# Minibinder substitutions against D-aminoacyl-tRNA deacylase

The target is a eumetazoan D-aminoacyl-tRNA deacylase.

Target sequence: MRAVVQRVLKGSVSAEGETVGSIGEGLAVLLGISRDDDHTDSDYVIRKLLTLKLFGENDKRWQKSAKEAGHELLIISQFTLCHTFKGTKPDFHQSMGADQSKPFFEEFIERLKKEYAADKIQTGKFGSHMEIDLKLDGPVTLVIDSPAKQQKNPKPDESK

Starting binder: GYIVEKTVRQDGYTIDSRLYFYKLNNEEKATGISDARYSDNDDPDDYDEGYSKAYPISDDEFEVRMTIYDTGKQFTFTVNRDDSR

Predicted structure:
Amino acid sequence: MRAVVQRVLKGSVSAEGETVGSIGEGLAVLLGISRDDDHTDSDYVIRKLLTLKLFGENDKRWQKSAKEAGHELLIISQFTLCHTFKGTKPDFHQSMGADQSKPFFEEFIERLKKEYAADKIQTGKFGSHMEIDLKLDGPVTLVIDSPAKQQKNPKPDESK
Amino acid sequence: GYIVEKTVRQDGYTIDSRLYFYKLNNEEKATGISDARYSDNDDPDDYDEGYSKAYPISDDEFEVRMTIYDTGKQFTFTVNRDDSR
């Protein structure tokens, strides 16, 4: 699982000409769900989104998490984060298929709301073309990759 | 789904276990991120993270297997469904 996280003064997302999510101060998050993701990947990313100290206090940087500061999160599904390249061609075959990734994303949001607060979490329109408007703060940009686990389903041995 | 939290002391480590319980195909499953640190360490940020999976022993008791991401070190301990109370 990969998240691109940006600290913002404000953010909004529109689909089909209508605003579908809007936040003030907080984090705008593009979330890429890969085909091999499970609940442990969600566990990791949720924990980092809520607990990483990305906000300042009293002219000191890195003092408060989004949760400690009471900040908002805008979470947008973005399958293109699960990319590989063949020359100049992007390839997204490692992304979770849309029929599976939509309920996975909805569960991720439900968990995030339960672990933080429902009124602090905004989303886009899953699977739609979206226009995102962000006022970056800093800027501060992170890429969070859920760590590789010990082989969950190890490849078969090529020799006996 | 719901969350069960337990602090376990084992082998000179303090483990803060956090498990999310959910149902899949009428089976209850649990996963989470857990922290391990030396029990005599006073630095709240000096811990190792690991992934945890819980395996049922009985209706209310689970064997948790935790693996540290960076080292592959493993811990095994028991949690009860009621341990968050």
């Amino acid at each position: 699982m990969r998240a691109v996280v940006q600290r913002v003064l404000k953010g909004s997302v529109s689909a089909e000409g209508e605003t579908v999510g809007s936040i003030g101060e907080g984090l705008a998050v593009l979330l890429g769900i890969s085909r091999d993701d499970d609940h442990t990947d969600s566990d990791y990313v949720i924990r980092k989104l809520l607990t990483l100290k990305l906000f300042g206090e009293n002219d000191k940087r890195w003092q408060k998490s989004a949760k400690e500061a009471g900040h908002e999160l805008l979470i947008i599904s973005q399958f293109t984060l699960c990319h590989t390249f063949k020359g100049t061609k992007p390839d997204f075959h490692q992304s979770m298929g849309a029929d599976q990734s939509k309920p996975f994303f909805e569960e991720f949001i439900e968990r995030l709301k339960k672990e933080y607060a429902a009124d602090k979490i905004q989303t886009g329109k899953f699977g739609s073309h979206m226009e995102i408007d962000l006022k970056l703060d800093g800027p501060v940009t992170l890429v969070i990759d859920s760590p590789a686990k010990q082989q969950k389903n190890p490849k078969p041995d090529e020799s006996k | 789904g719901y969350i069960v939290e337990k602090t376990v002391r084992q082998d000179g480590y303090t483990i803060d276990s956090r498990l999310y319980f959910y149902k899949l195909n009428n089976e209850e499953k649990a996963t989470g991120i857990s922290d391990a640190r030396y029990s005599d360490n006073d630095d709240p940020d000096d811990y190792d993270e690991g992934y945890s999976k819980a395996y049922p022993i009985s209706d209310d008791e689970f064997e948790v297997r935790m693996t540290i991401y960076d080292t592959g070190k493993q811990f095994t301990f028991t949690v009860n469904r009621d341990d968050s109370r």

All structures and outcomes here come from computed predictions, not from measurements of binding.

1. K53Y+Q74H is made on the starting binder, where K53 in strand 4 rests on target T40 and Q74 in strand 6 has no steady target contact. We'd expect this mutant to bind more strongly than the start, and it becomes the current lead. Y53 keeps the T40 contact and also packs against and hydrogen-bonds to target D38. The ring and its hydroxyl are the likelier source of the gain, though this mutant does not separate the two substitutions.

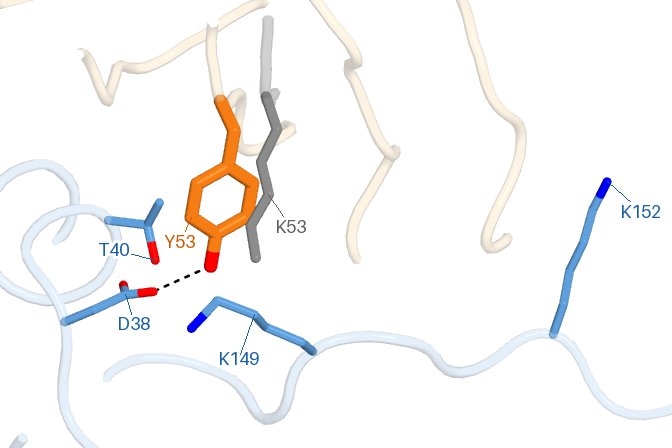
K53Y, with the old side chain in gray, the new one in orange and target D38, T40, K149 and K152 in blue. Only one of the repeated predictions is pictured each time, with dashes for its possible hydrogen bonds; the text follows the consensus of the predictions, so the two can differ.

2. D35Y+Y69F+H74E replaces a salt bridge partner of target R47, a loop tyrosine lying against target Y44 and P147, and a histidine with no steady contact. The predicted effect on binding is strongly unfavorable, and the current lead stays. The mutant cannot be placed reliably on the target, so blaming the lost charge or the lost hydroxyl would be a guess.

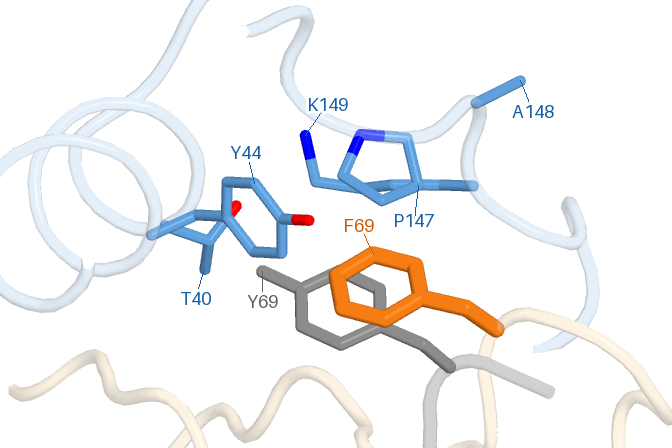
Y69F with target T40, Y44, P147, A148 and K149.

3. I33V+Y51F+D70W changes binder I33, which packs against target D43 and R47, Y51, which lies on target T40 and K149, and D70, which grazes target Q150. Relative to the current lead, it is predicted to bind far worse, and it is dropped. No dependable bound structure emerges to show whether the shorter side chain, the missing hydroxyl or the bulkier loop is responsible.

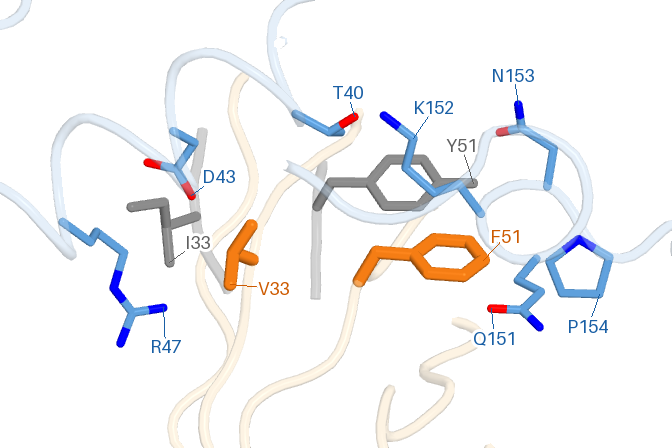
I33V+Y51F with target T40, D43, R47 and Q151 through P154.

4. D35S removes the strand 3 carboxylate that pairs with target R47. The binder bearing it is predicted to underperform the current lead, so D35 stays. S35 only brushes R47, which suggests that a short, neutral side chain cannot stand in for the charge pair.

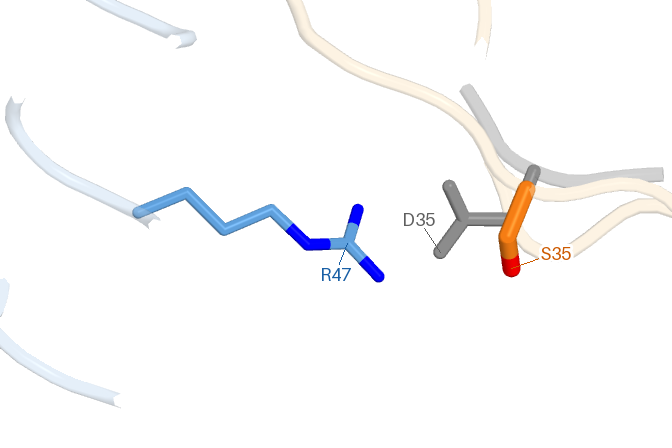
D35S beside target R47.

5. Y47E+Y69I+D70Q alters three loop residues. Binder Y47 packs against and hydrogen-bonds to target R47, Y69 lies on target Y44 and P147, and D70 grazes target Q150. We'd expect binding to be much weaker than the current lead's, and none of the three is kept. E47 and Q70 have no steady contacts, I69 reaches only target Y44, and the binder shifts position. Lost aromatic packing may contribute, but the substitutions cannot be judged separately.

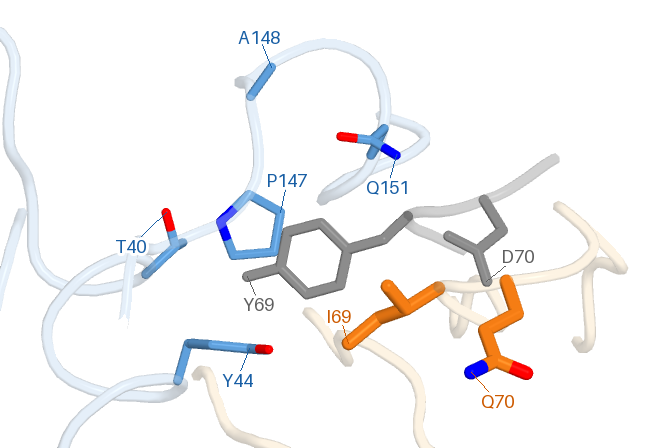
Y69I+D70Q with target T40, Y44, P147, A148 and Q151.

6. T31N replaces a strand 3 threonine that sits against target H39 and T40 and hydrogen-bonds to target D43 and R111. Its computed effect on binding is unfavorable, so T31 stays. N31 retains only the T40 contact, and neighboring binder G32 loses its backbone hydrogen bond to D43. Asparagine is also polar, but it apparently lacks the compact, branched shape that positions threonine's hydroxyl between these helical residues.

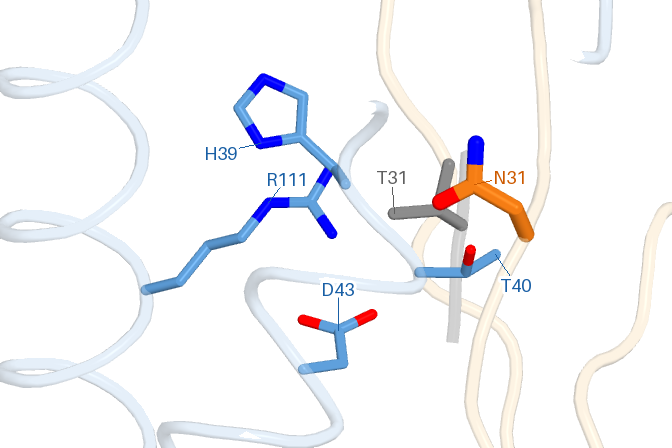
T31N with target H39, T40, D43 and R111.

7. G32S+Y53V+G72N changes the glycine whose backbone bonds to target D43, the tyrosine on target D38 and T40, and a strand 6 glycine that skims target Q150 and K152. It is expected to bind far worse than the current lead and is set aside. Its placement is too uncertain to assign contacts. Valine has no hydroxyl to offer D38, and replacing glycines could cause crowding or backbone strain, but both explanations are conjecture.

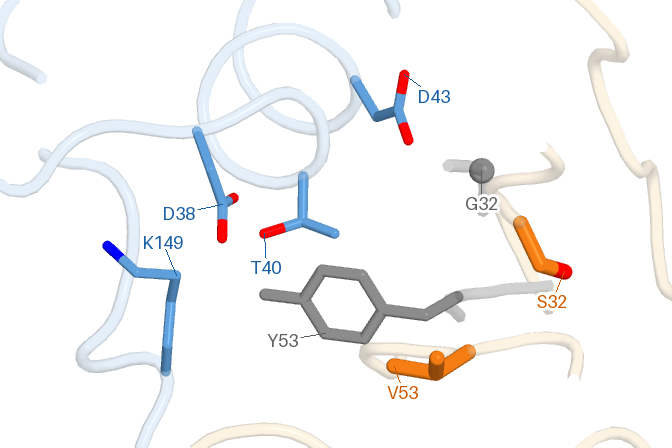
G32S+Y53V with target D38, T40, D43 and K149.

8. G1P+Y20T+I33V alters binder G1, in light contact with target K114, Y20 in strand 2, packed against target R111 and K114, and I33 in strand 3, against target D43 and R47. This mutant underperforms the current lead in the predictions and is not kept. P1 still grazes K114, T20 holds only R111, and V33 touches target D43 and Y44 but not R47. Binder T31 also loses its hydrogen bond to R111. The smaller side chains may cover the target helices less well, though no one substitution is isolated.

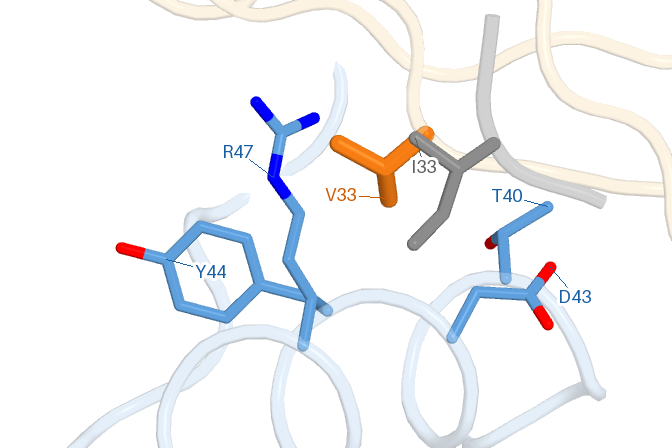
I33V with target T40, D43, Y44 and R47.

9. Y69L puts leucine in place of the loop tyrosine on target Y44 and P147. We'd expect weaker binding than the current lead's, so Y69 stays. L69 touches both residues and target Q151 as well, but the binder shifts, separating its Y20 from target K114 and its Y22 from target R111. Tyrosine may help seat the whole binder in a way that hydrophobic contact alone does not.

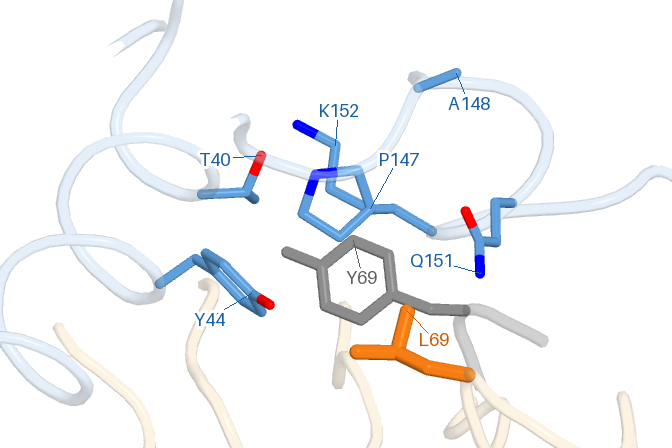
Y69L with target T40, Y44, P147, A148, Q151 and K152.

10. Y53K restores the starting lysine where the current lead's tyrosine engages target D38 and T40, leaving binder H74 in place. The predicted effect on binding is strongly unfavorable, and Y53 is retained. K53 makes no lasting target contact. This reversal isolates position 53 and supports the tyrosine, probably through its packing and its bond to D38, as the useful half of mutant 1.

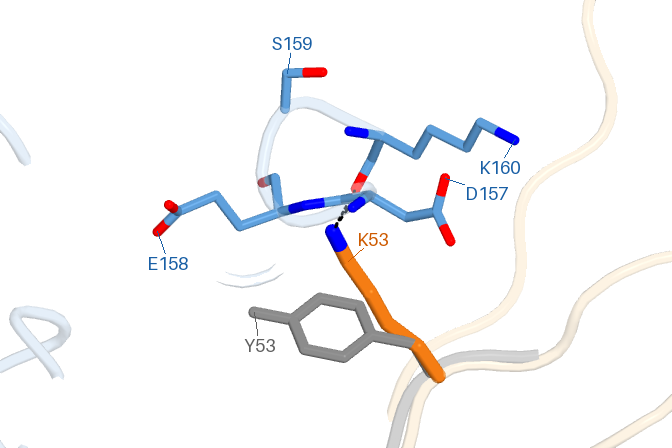
Y53K, with the old binder laid onto the new pose and target D157, E158, S159 and K160 drawn.

11. Y47F removes the hydroxyl from the binder loop tyrosine that hydrogen-bonds to and packs against target R47. It is predicted to bind better than the current lead, which it replaces. F47 only brushes R47, while binder I3 gains contact with target E115, binder I33 with target Y44, and binder K29 with the backbone of target D157. The old hydrogen bond seems dispensable, and giving it up may let other parts of the interface settle.

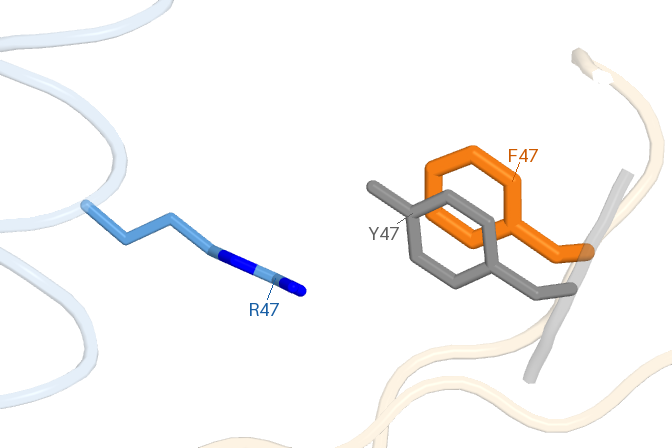
Binder Y47F beside target R47.

12. T31Q+S52T+Y55E replaces the threonine held by target H39, T40, D43 and R111, along with two strand 4 residues: S52, which grazes target T40, and Y55, which rests on target P156. The mutant is predicted to underperform the current lead by a wide margin and is dropped. Q31 still packs against H39 and T40, but its hydrogen bonds go to target D38 and H39 instead of D43 and R111. T52 and E55 have no steady contacts. The lost threonine bonds echo T31N, although the other substitutions may share the blame.

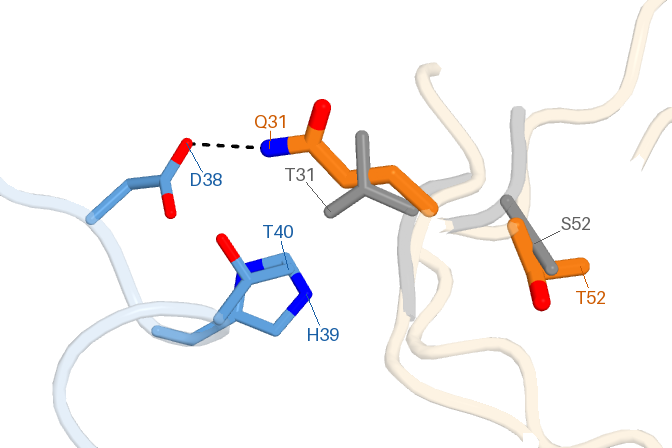
T31Q+S52T with target D38, H39 and T40, the old binder laid onto the new pose.

13. R18H replaces the strand 2 arginine that forms a salt bridge with target E115. We'd expect stronger binding than the current lead's, and the substitution is carried forward. H18 both hydrogen-bonds to E115 and packs against it, and binder D70 gains a backbone hydrogen bond to target Q150. A compact ring may fit this spot on the helix better than a long, flexible cation.

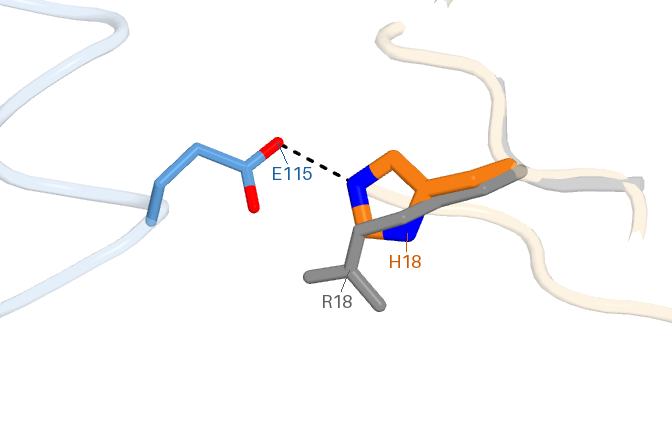
R18H beside target E115.

14. I68L changes a strand 5 residue with no steady target contact. Its predicted effect on binding is about nil, so the current lead keeps I68. L68 does not engage the target either, and the two similar hydrophobic side chains presumably serve the fold about equally.

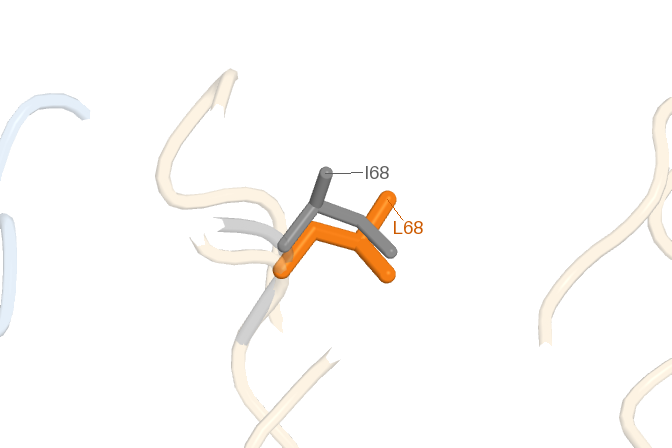
I68L, with no target residue near enough to draw.

15. L24A+F47W+F77Y changes residues in strands 2 and 6 that lack steady target contacts, plus the loop phenylalanine that brushes target R47. It is expected to bind better than the current lead and takes its place. None of the new side chains holds the target, and binder D70 loses its backbone bond to target Q150. The contacts do not explain the gain, and no single substitution can be credited.

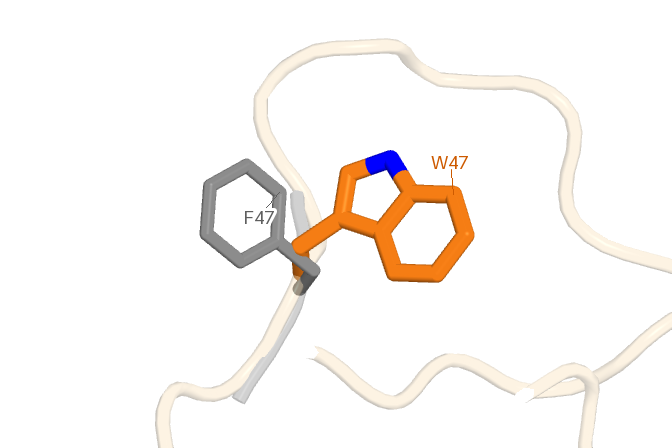
F47W, with the old binder laid onto the new pose and no target residue near enough to draw.

16. Y38D puts aspartate in place of a binder strand 3 tyrosine that has no steady target contact. The binder bearing it is predicted to fall far short of the current lead, so Y38 stays. The aspartate also stays off the target, but binder I33 loses its backbone hydrogen bond to target R47. The cause is probably indirect: aspartate is a poor strand former and may unsettle the strand carrying binder T31, I33 and D35.

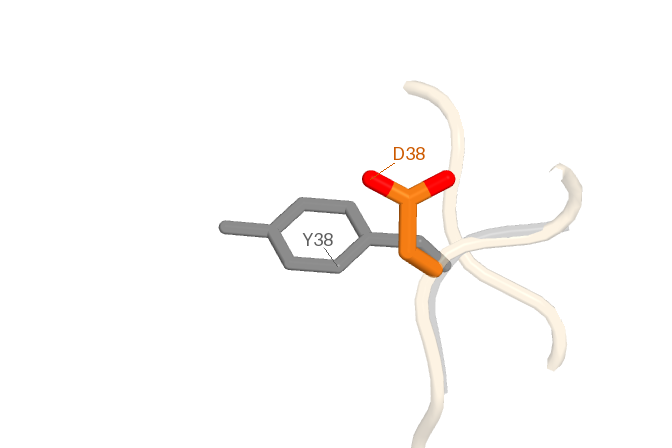
Binder Y38D, with the old binder laid onto the new pose and no target residue close enough to show.

17. Y69F removes just the hydroxyl from the loop tyrosine on target Y44 and P147. We'd expect binding to be much weaker than the current lead's, and the substitution is rejected. F69 keeps Y44 but loses P147, and the binder shifts, separating its Y20, Y22 and T31 from target K114, R111 and H39, respectively. Taken with Y69L, this suggests that ring and hydroxyl together set the binder's position, although no hydrogen bond partner is evident for the hydroxyl.

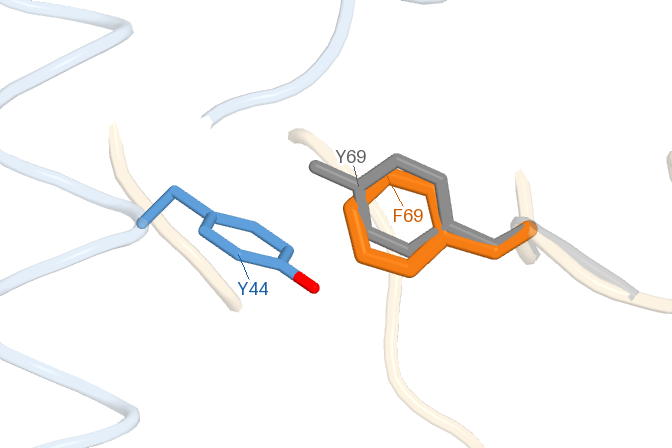
Y69F with target Y44, the old binder laid onto the new pose.

The best design overall is mutant 15, which carries R18H+L24A+Y47W+K53Y+Q74H+F77Y relative to the start. It is predicted to bind far better than the starting binder, and its interface is modelled with confidence.

Final binder: GYIVEKTVRQDGYTIDSHLYFYKANNEEKATGISDARYSDNDDPDDWDEGYSYAYPISDDEFEVRMTIYDTGKHFTYTVNRDDSR

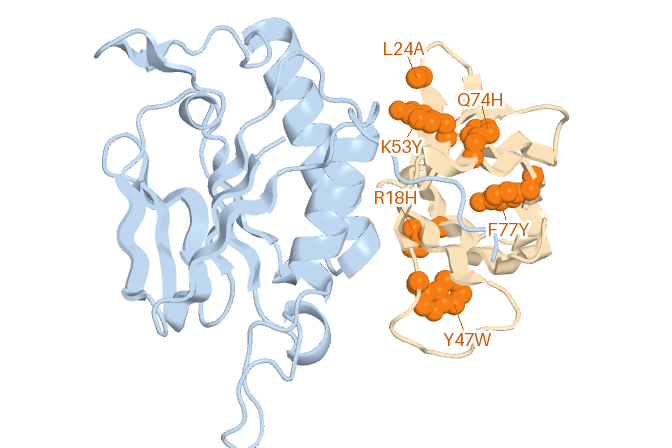
The final complex, with the target in pale blue, the binder in pale orange and the side chains that differ from the start as orange spheres.

The predictions favor a binder that lays strand 3 along the target helix bearing H39, T40, D43, Y44 and R47. Binder position 31 does best with threonine, which bonds to target D43 and R111, and position 35 with an acidic side chain facing target R47. Binder G32 and I33 add backbone hydrogen bonds and Y51 covers target T40 and K149, though these were changed only in combinations. Binder E49, never varied, pairs with target R47 and K48.

Around that center, the predictions favor rings on the binder: tyrosine at 53 for target D38 and T40, tyrosine at 69 for target Y44 and P147, and histidine at 18 for target E115. Binder Y20 and Y22 add aromatic packing on target R111. Binder position 47 accepts phenylalanine or, alongside other substitutions, tryptophan, and needs no hydrogen bond to the target.

The changes to avoid, by these predictions, are an amide at binder position 31, loss of the charge at 35, lysine at 53 and a purely hydrophobic replacement at 69, even phenylalanine. Aspartate at binder position 38 is also strongly disfavored, so a residue that makes no steady target contact is not necessarily free to change.